How does a small protein grip a surface of β-strands where tyrosines and aliphatic side chains lie among lysines, arginine and glutamate? Covering greasy groups pays, but stripping water from a charge is costly unless it finds a partner. That was the problem posed by the upper baseplate protein of a phage from the Bacillus subtilis group. All structures and binding outcomes here were predicted from models of the complex, not measured.

Target sequence: MIYNNASLAFEVTSRTKTNIKTAIQFSTQDIDTARLLFSLTKDGVPLPLSAVTGKLVMFTADGSRFIRSVEITDKVEGVAQYVLSAEEIRHSGDVQAELYLYYANKQALSIHKFSFTIDKALIDTDIVPLAEYYVDDCQ

Starting binder, 86 residues: DDEEEVYEYSYKDGDRPSWLIFFMEVEDDDGKKKKIYLVYYNPNKKPSDFDEDNLYLFDKKKDFKKFLKDNNIEKYLSDKFKKKLQ

The starting binder had no reliable modelled placement on the target. Each design added substitutions to the current lead and was compared with it.

## Design 1

Y9I/E25N/S48F outperformed the start in silico and became the current lead. The binder now had a defined placement, yet N25 only grazed target T53, and neither I9 nor F48 made a lasting contact. These contacts did not explain the gain.

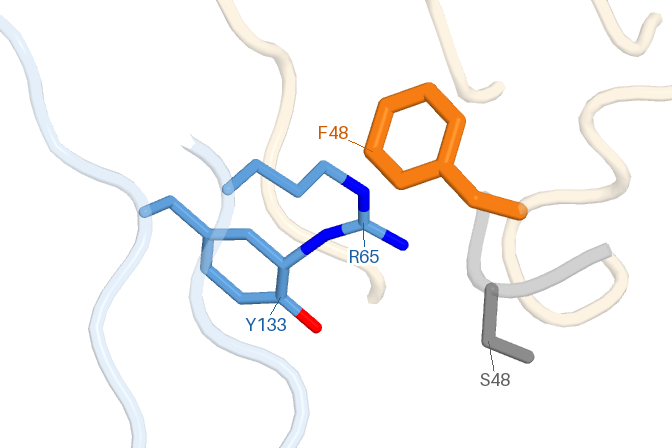
S48F near target R65 and Y133, with the old side chain gray, the new one orange and target residues blue. Throughout, dashed lines are the polar contacts of just the one model drawn; the description keeps to bonds found in a majority of the models.

## Design 2

E3K/F23I was predicted to bind far more weakly, with no dependable placement. Loop residue E3 had made no stable contact, and strand residue F23 had only brushed target K55, so lost contacts hardly accounted for the drop.

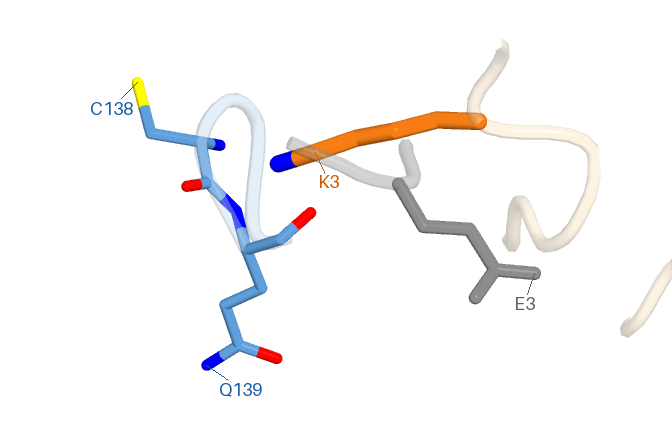
E3K near target C138 and Q139.

## Design 3

I9S/M24D/E27V/L57F was computed to be highly unfavorable, leaving the complex unresolved. Binder M24 had rested against target T53, K55 and Y102, and binder L57 against target L109. Putting a short, charged aspartate into methionine's nonpolar seat was a plausible cause, though it was not tested alone.

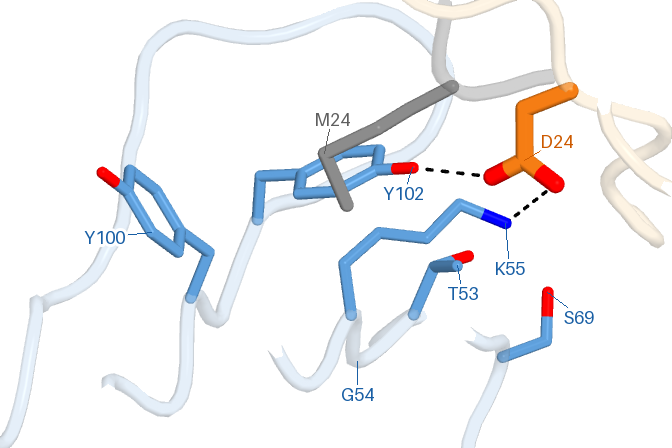
M24D with target T53, K55, Y100 and Y102.

## Design 4

E3R/F48M left predicted binding essentially unchanged and was not kept. Binder M48 reached target F59 and R65, and binder Y11 settled against that arginine, but the added contacts brought no clear benefit. R3, like the glutamate before it, stayed off the target.

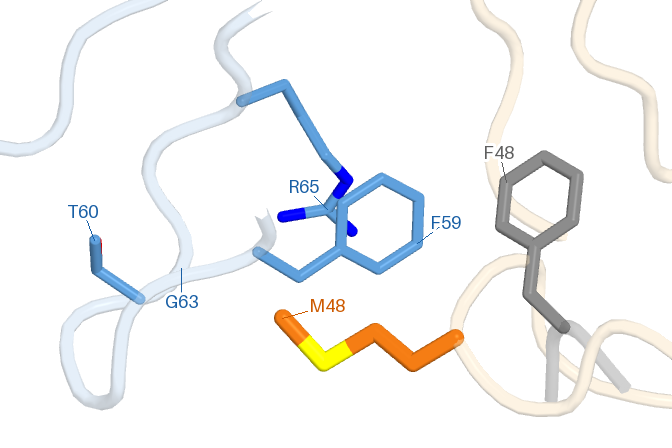
F48M near target F59 and R65.

## Design 5

With Y40A/F64L, the modelled interface improved, giving a new lead. Strand residue Y40 had packed against and hydrogen-bonded to target Y100, which alanine scarcely reached. The binder shifted: F48 met target V57 and E98, and Y11 met target R65, while M24 left target Y102 and L38 left target Y100. Removing the ring may have allowed better seating, although L64, in a helix without target contacts, could have contributed.

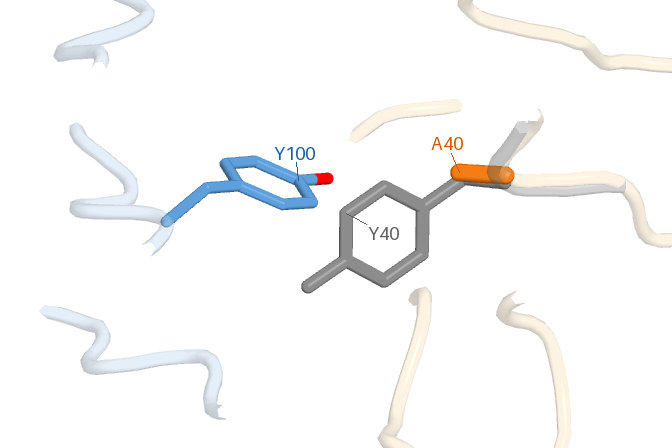
Y40A beside target Y100.

## Design 6

Y11E/A40L underperformed the current lead in silico. Binder position 11 lost its packing on target R65, and L40 only skimmed target Y100 and I111. The binder moved, trading salt bridges and pulling its L20 off target Y100. Leucine's extra bulk may have disturbed the fit.

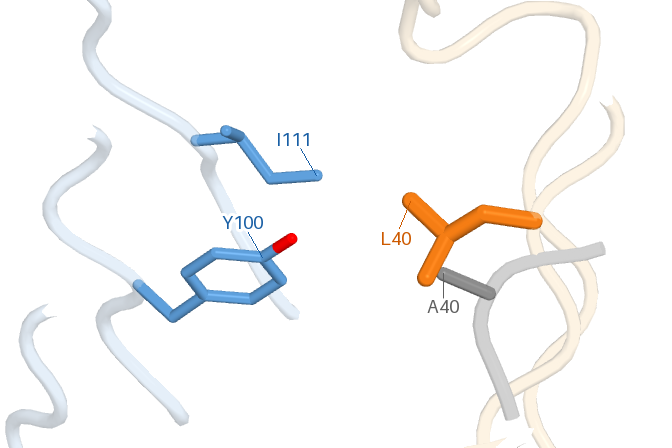
A40L with target Y100 and I111.

## Design 7

Y7W/D28A/L38M/L57F was predicted to weaken binding sharply, and no credible complex emerged. Binder Y7 had hydrogen-bonded to target K55 and lain against I67 and D136, while binder L38 and L57 had covered target L109 and Y102, respectively. Larger rings may have crowded these strand positions; both designs containing L57F lost their placement.

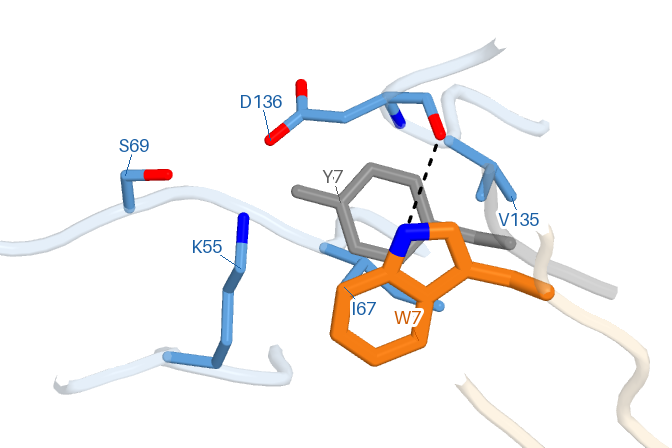
Y7W with target K55, I67 and D136.

## Design 8

Under E5D/Y11R/I36V/F50L, the modelled interface deteriorated badly. The shorter D5 lost glutamate's salt bridge to target K55 and hydrogen bond to S69. R11 no longer touched target R65, perhaps through charge repulsion. V36 still met target Y102 and L50 gained packing, but the binder shifted, breaking the contacts of its Y7, L20 and F22 with target I67, Y100 and K55, respectively.

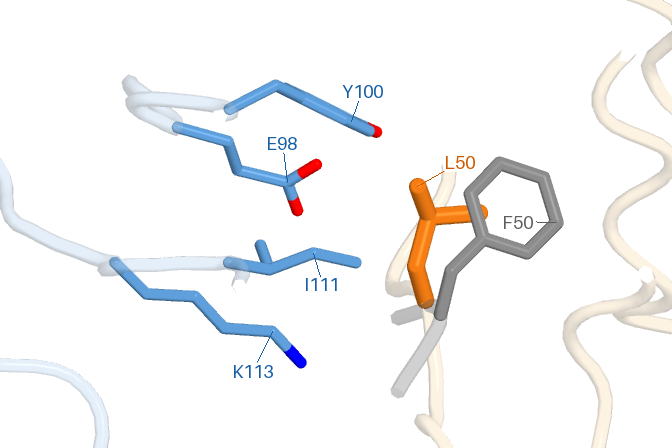
F50L with target E98, Y100 and K113.

## Design 9

Y11E/D29T/L38V was predicted to bind more tightly and became the current lead. This time E11 formed a salt bridge with target R65, so its role evidently depended on context. T29 nestled against the target loop at A104 and N105, which aspartate had hardly reached; an uncharged side chain probably sat there more easily. V38 kept its contact with target L109, and binder M24 regained target Y102.

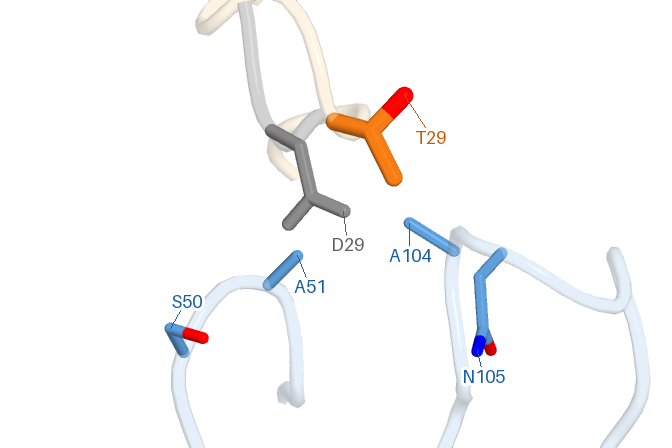
D29T beside target A104 and N105.

## Design 10

N25T/V26L/E52N underperformed by a wide margin in silico. Binder loop residue E52 had paired with target K17 and packed against S110 and I111; asparagine retained only the hydrogen bond to the I111 backbone. L26 exchanged target Y102 for A104, which binder T29 lost. Either the missing charge or the larger residue at 26 could have been responsible.

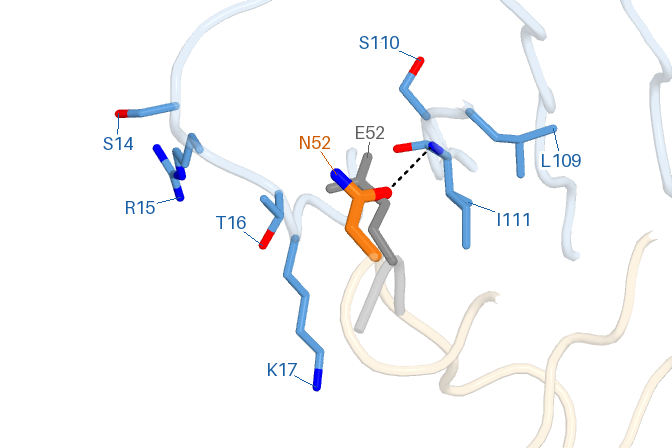
E52N with target K17, S110 and I111.

## Design 11

E27R/V38H/L57D was computed to be strongly unfavorable. Binder L57 had spanned target Y102 and L109, whereas aspartate made only glancing contact with Y102 and Q107. H38 still touched target L109, and R27 remained peripheral. Polar groups probably suited this greasy patch poorly, and the salt bridge from binder E52 to target K17 also disappeared.

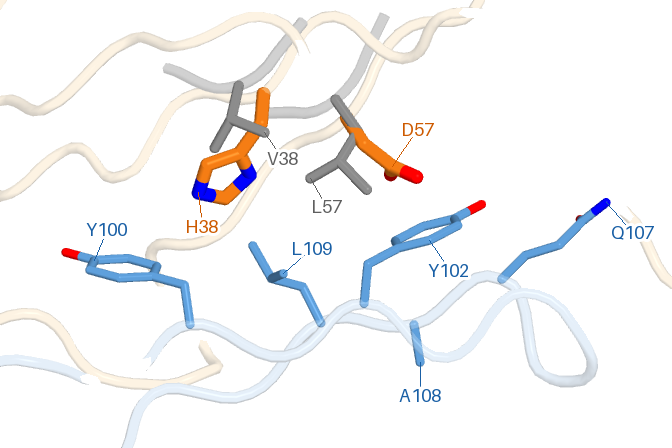
L57D/V38H with target Y102, Q107 and L109.

## Design 12

T29E/N72G made little difference to predicted binding, so the current lead stayed. E29 touched target N105 but not A104, and position 72 remained out of contact. Binder E52 lost its salt bridge to target K17, suggesting that this pairing alone was not decisive.

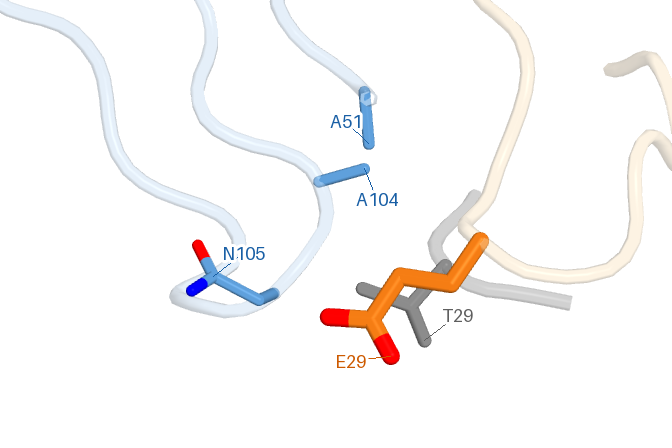
T29E near target A104 and N105.

## Design 13

Y7F/E11T/F23N/N54D was predicted to strengthen binding and took over as the current lead. Lacking the hydroxyl, F7 kept its packing on target I67 but lost the contacts with R65. T11 gave up the salt bridge to that arginine, N23 still grazed target K55, and D54 made no stable contact. Binder F48 gained a backbone hydrogen bond to target K113, which may have offset the losses, but no single substitution could be credited.

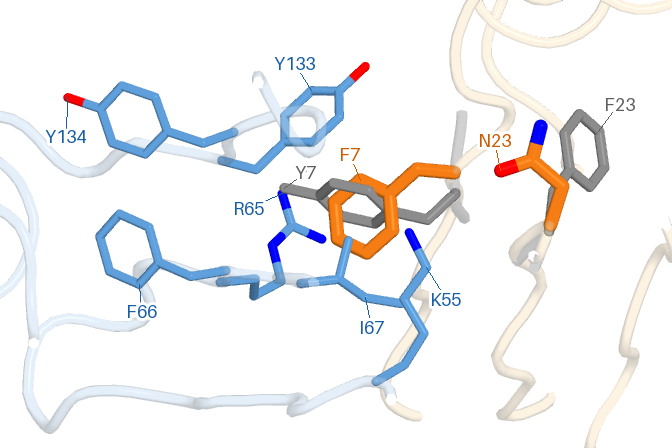
Y7F/F23N with target K55, R65 and I67.

## Design 14

F22K/A40V/D49E was computed to bind far more weakly and could not be placed reliably. Binder F22 had covered target K55, I67 and Y100, while A40 and D49 had made only marginal contacts. Lysine there would remove an aromatic surface and bring like charges together, a likely penalty.

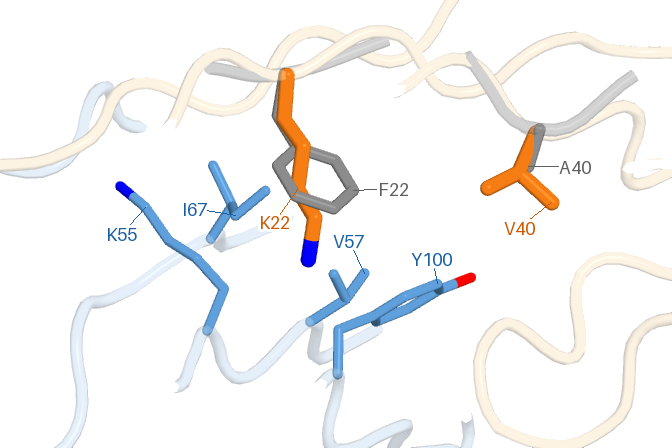
F22K/A40V with target K55, I67 and Y100.

## Design 15

N23L/F48L/F50M/E52T was predicted to weaken binding severely, again without a trustworthy complex. Binder F48 had leaned on target F59, both phenylalanines had made backbone hydrogen bonds to target K113, and E52 had held the target around I111. Such bonds need no particular side chain, but replacing these residues together may have reshaped the loop.

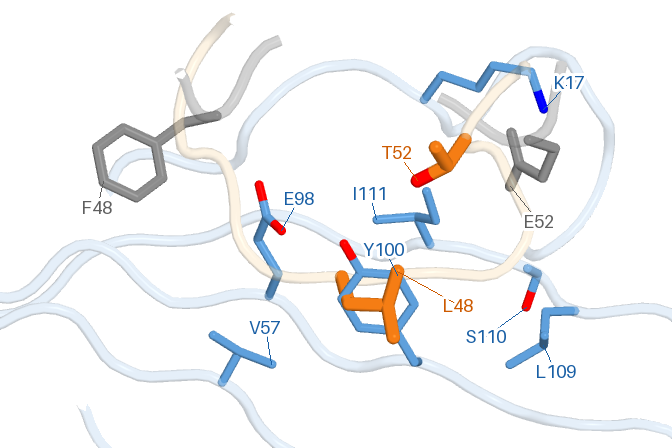
F48L/E52T with target K17, V57 and I111.

## Design 16

F7Y/F22W/N23H/L57E fell far short of the current lead in silico. The binder shifted, neither Y7 nor W22 reached target I67, and E57 kept target Y102 but lost L109. Since tyrosine at 7 had served in earlier leads, the bulkier ring at 22 and the charge at 57 were likelier causes.

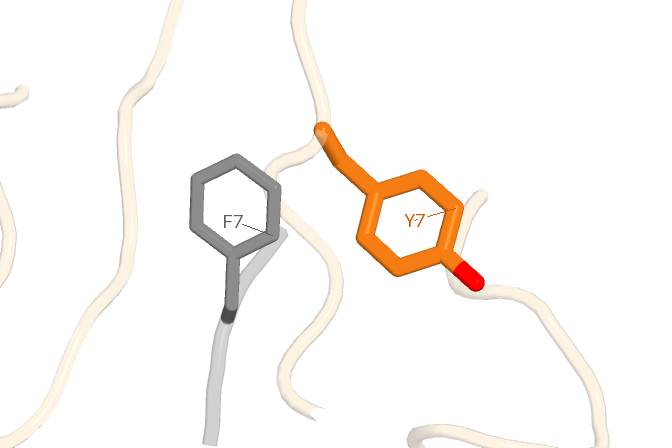
F7Y, with no target residue close enough to be drawn.

## What the predictions favor

Design 13 was the best overall, far outperforming the start in silico with a confidently modelled interface. It combined the substitutions of designs 1, 5, 9 and 13.

Final binder: DDEEEVFEISTKDGDRPSWLIFNMNVEDTDGKKKKIYVVAYNPNKKPFDFDEDDLYLFDKKKDLKKFLKDNNIEKYLSDKFKKKLQ

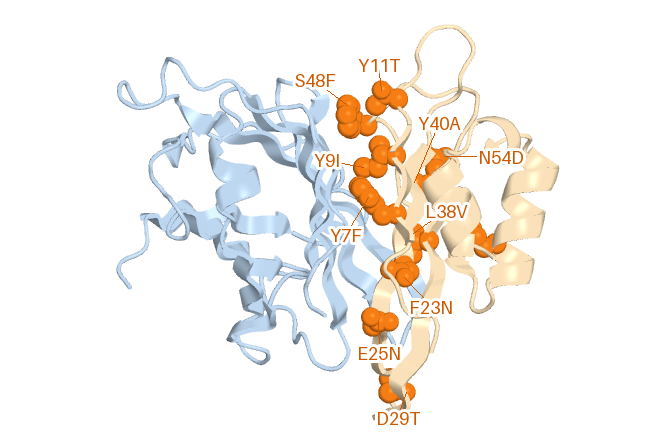
The final complex, with the target pale blue, the binder pale orange and side chains that differ from the start as orange spheres.

The predictions favored a broad nonpolar face on the binder's strands. Phenylalanines at 7 and 22 covered target I67, and I9 lay against target F59 and R65, hydrogen-bonding to the arginine's backbone. Binder L20, F22 and L55 surrounded target Y100, while the aliphatic M24, V26, I36, V38 and L57 covered target T53, Y102 and L109. At the edge, binder F48 and F50 supplied backbone hydrogen bonds to target K113, and a glutamate at 52 engaged target K17, S110 and I111.

Because substitutions came in groups, the warnings are inferences. The models favored keeping charge out of binder positions 22, 24 and 57, avoiding larger rings at 7, 22 and 57, leaving 40 small, and preserving the loop from 48 to 52. Above all, they favored a well-seated hydrophobic face over any single salt bridge.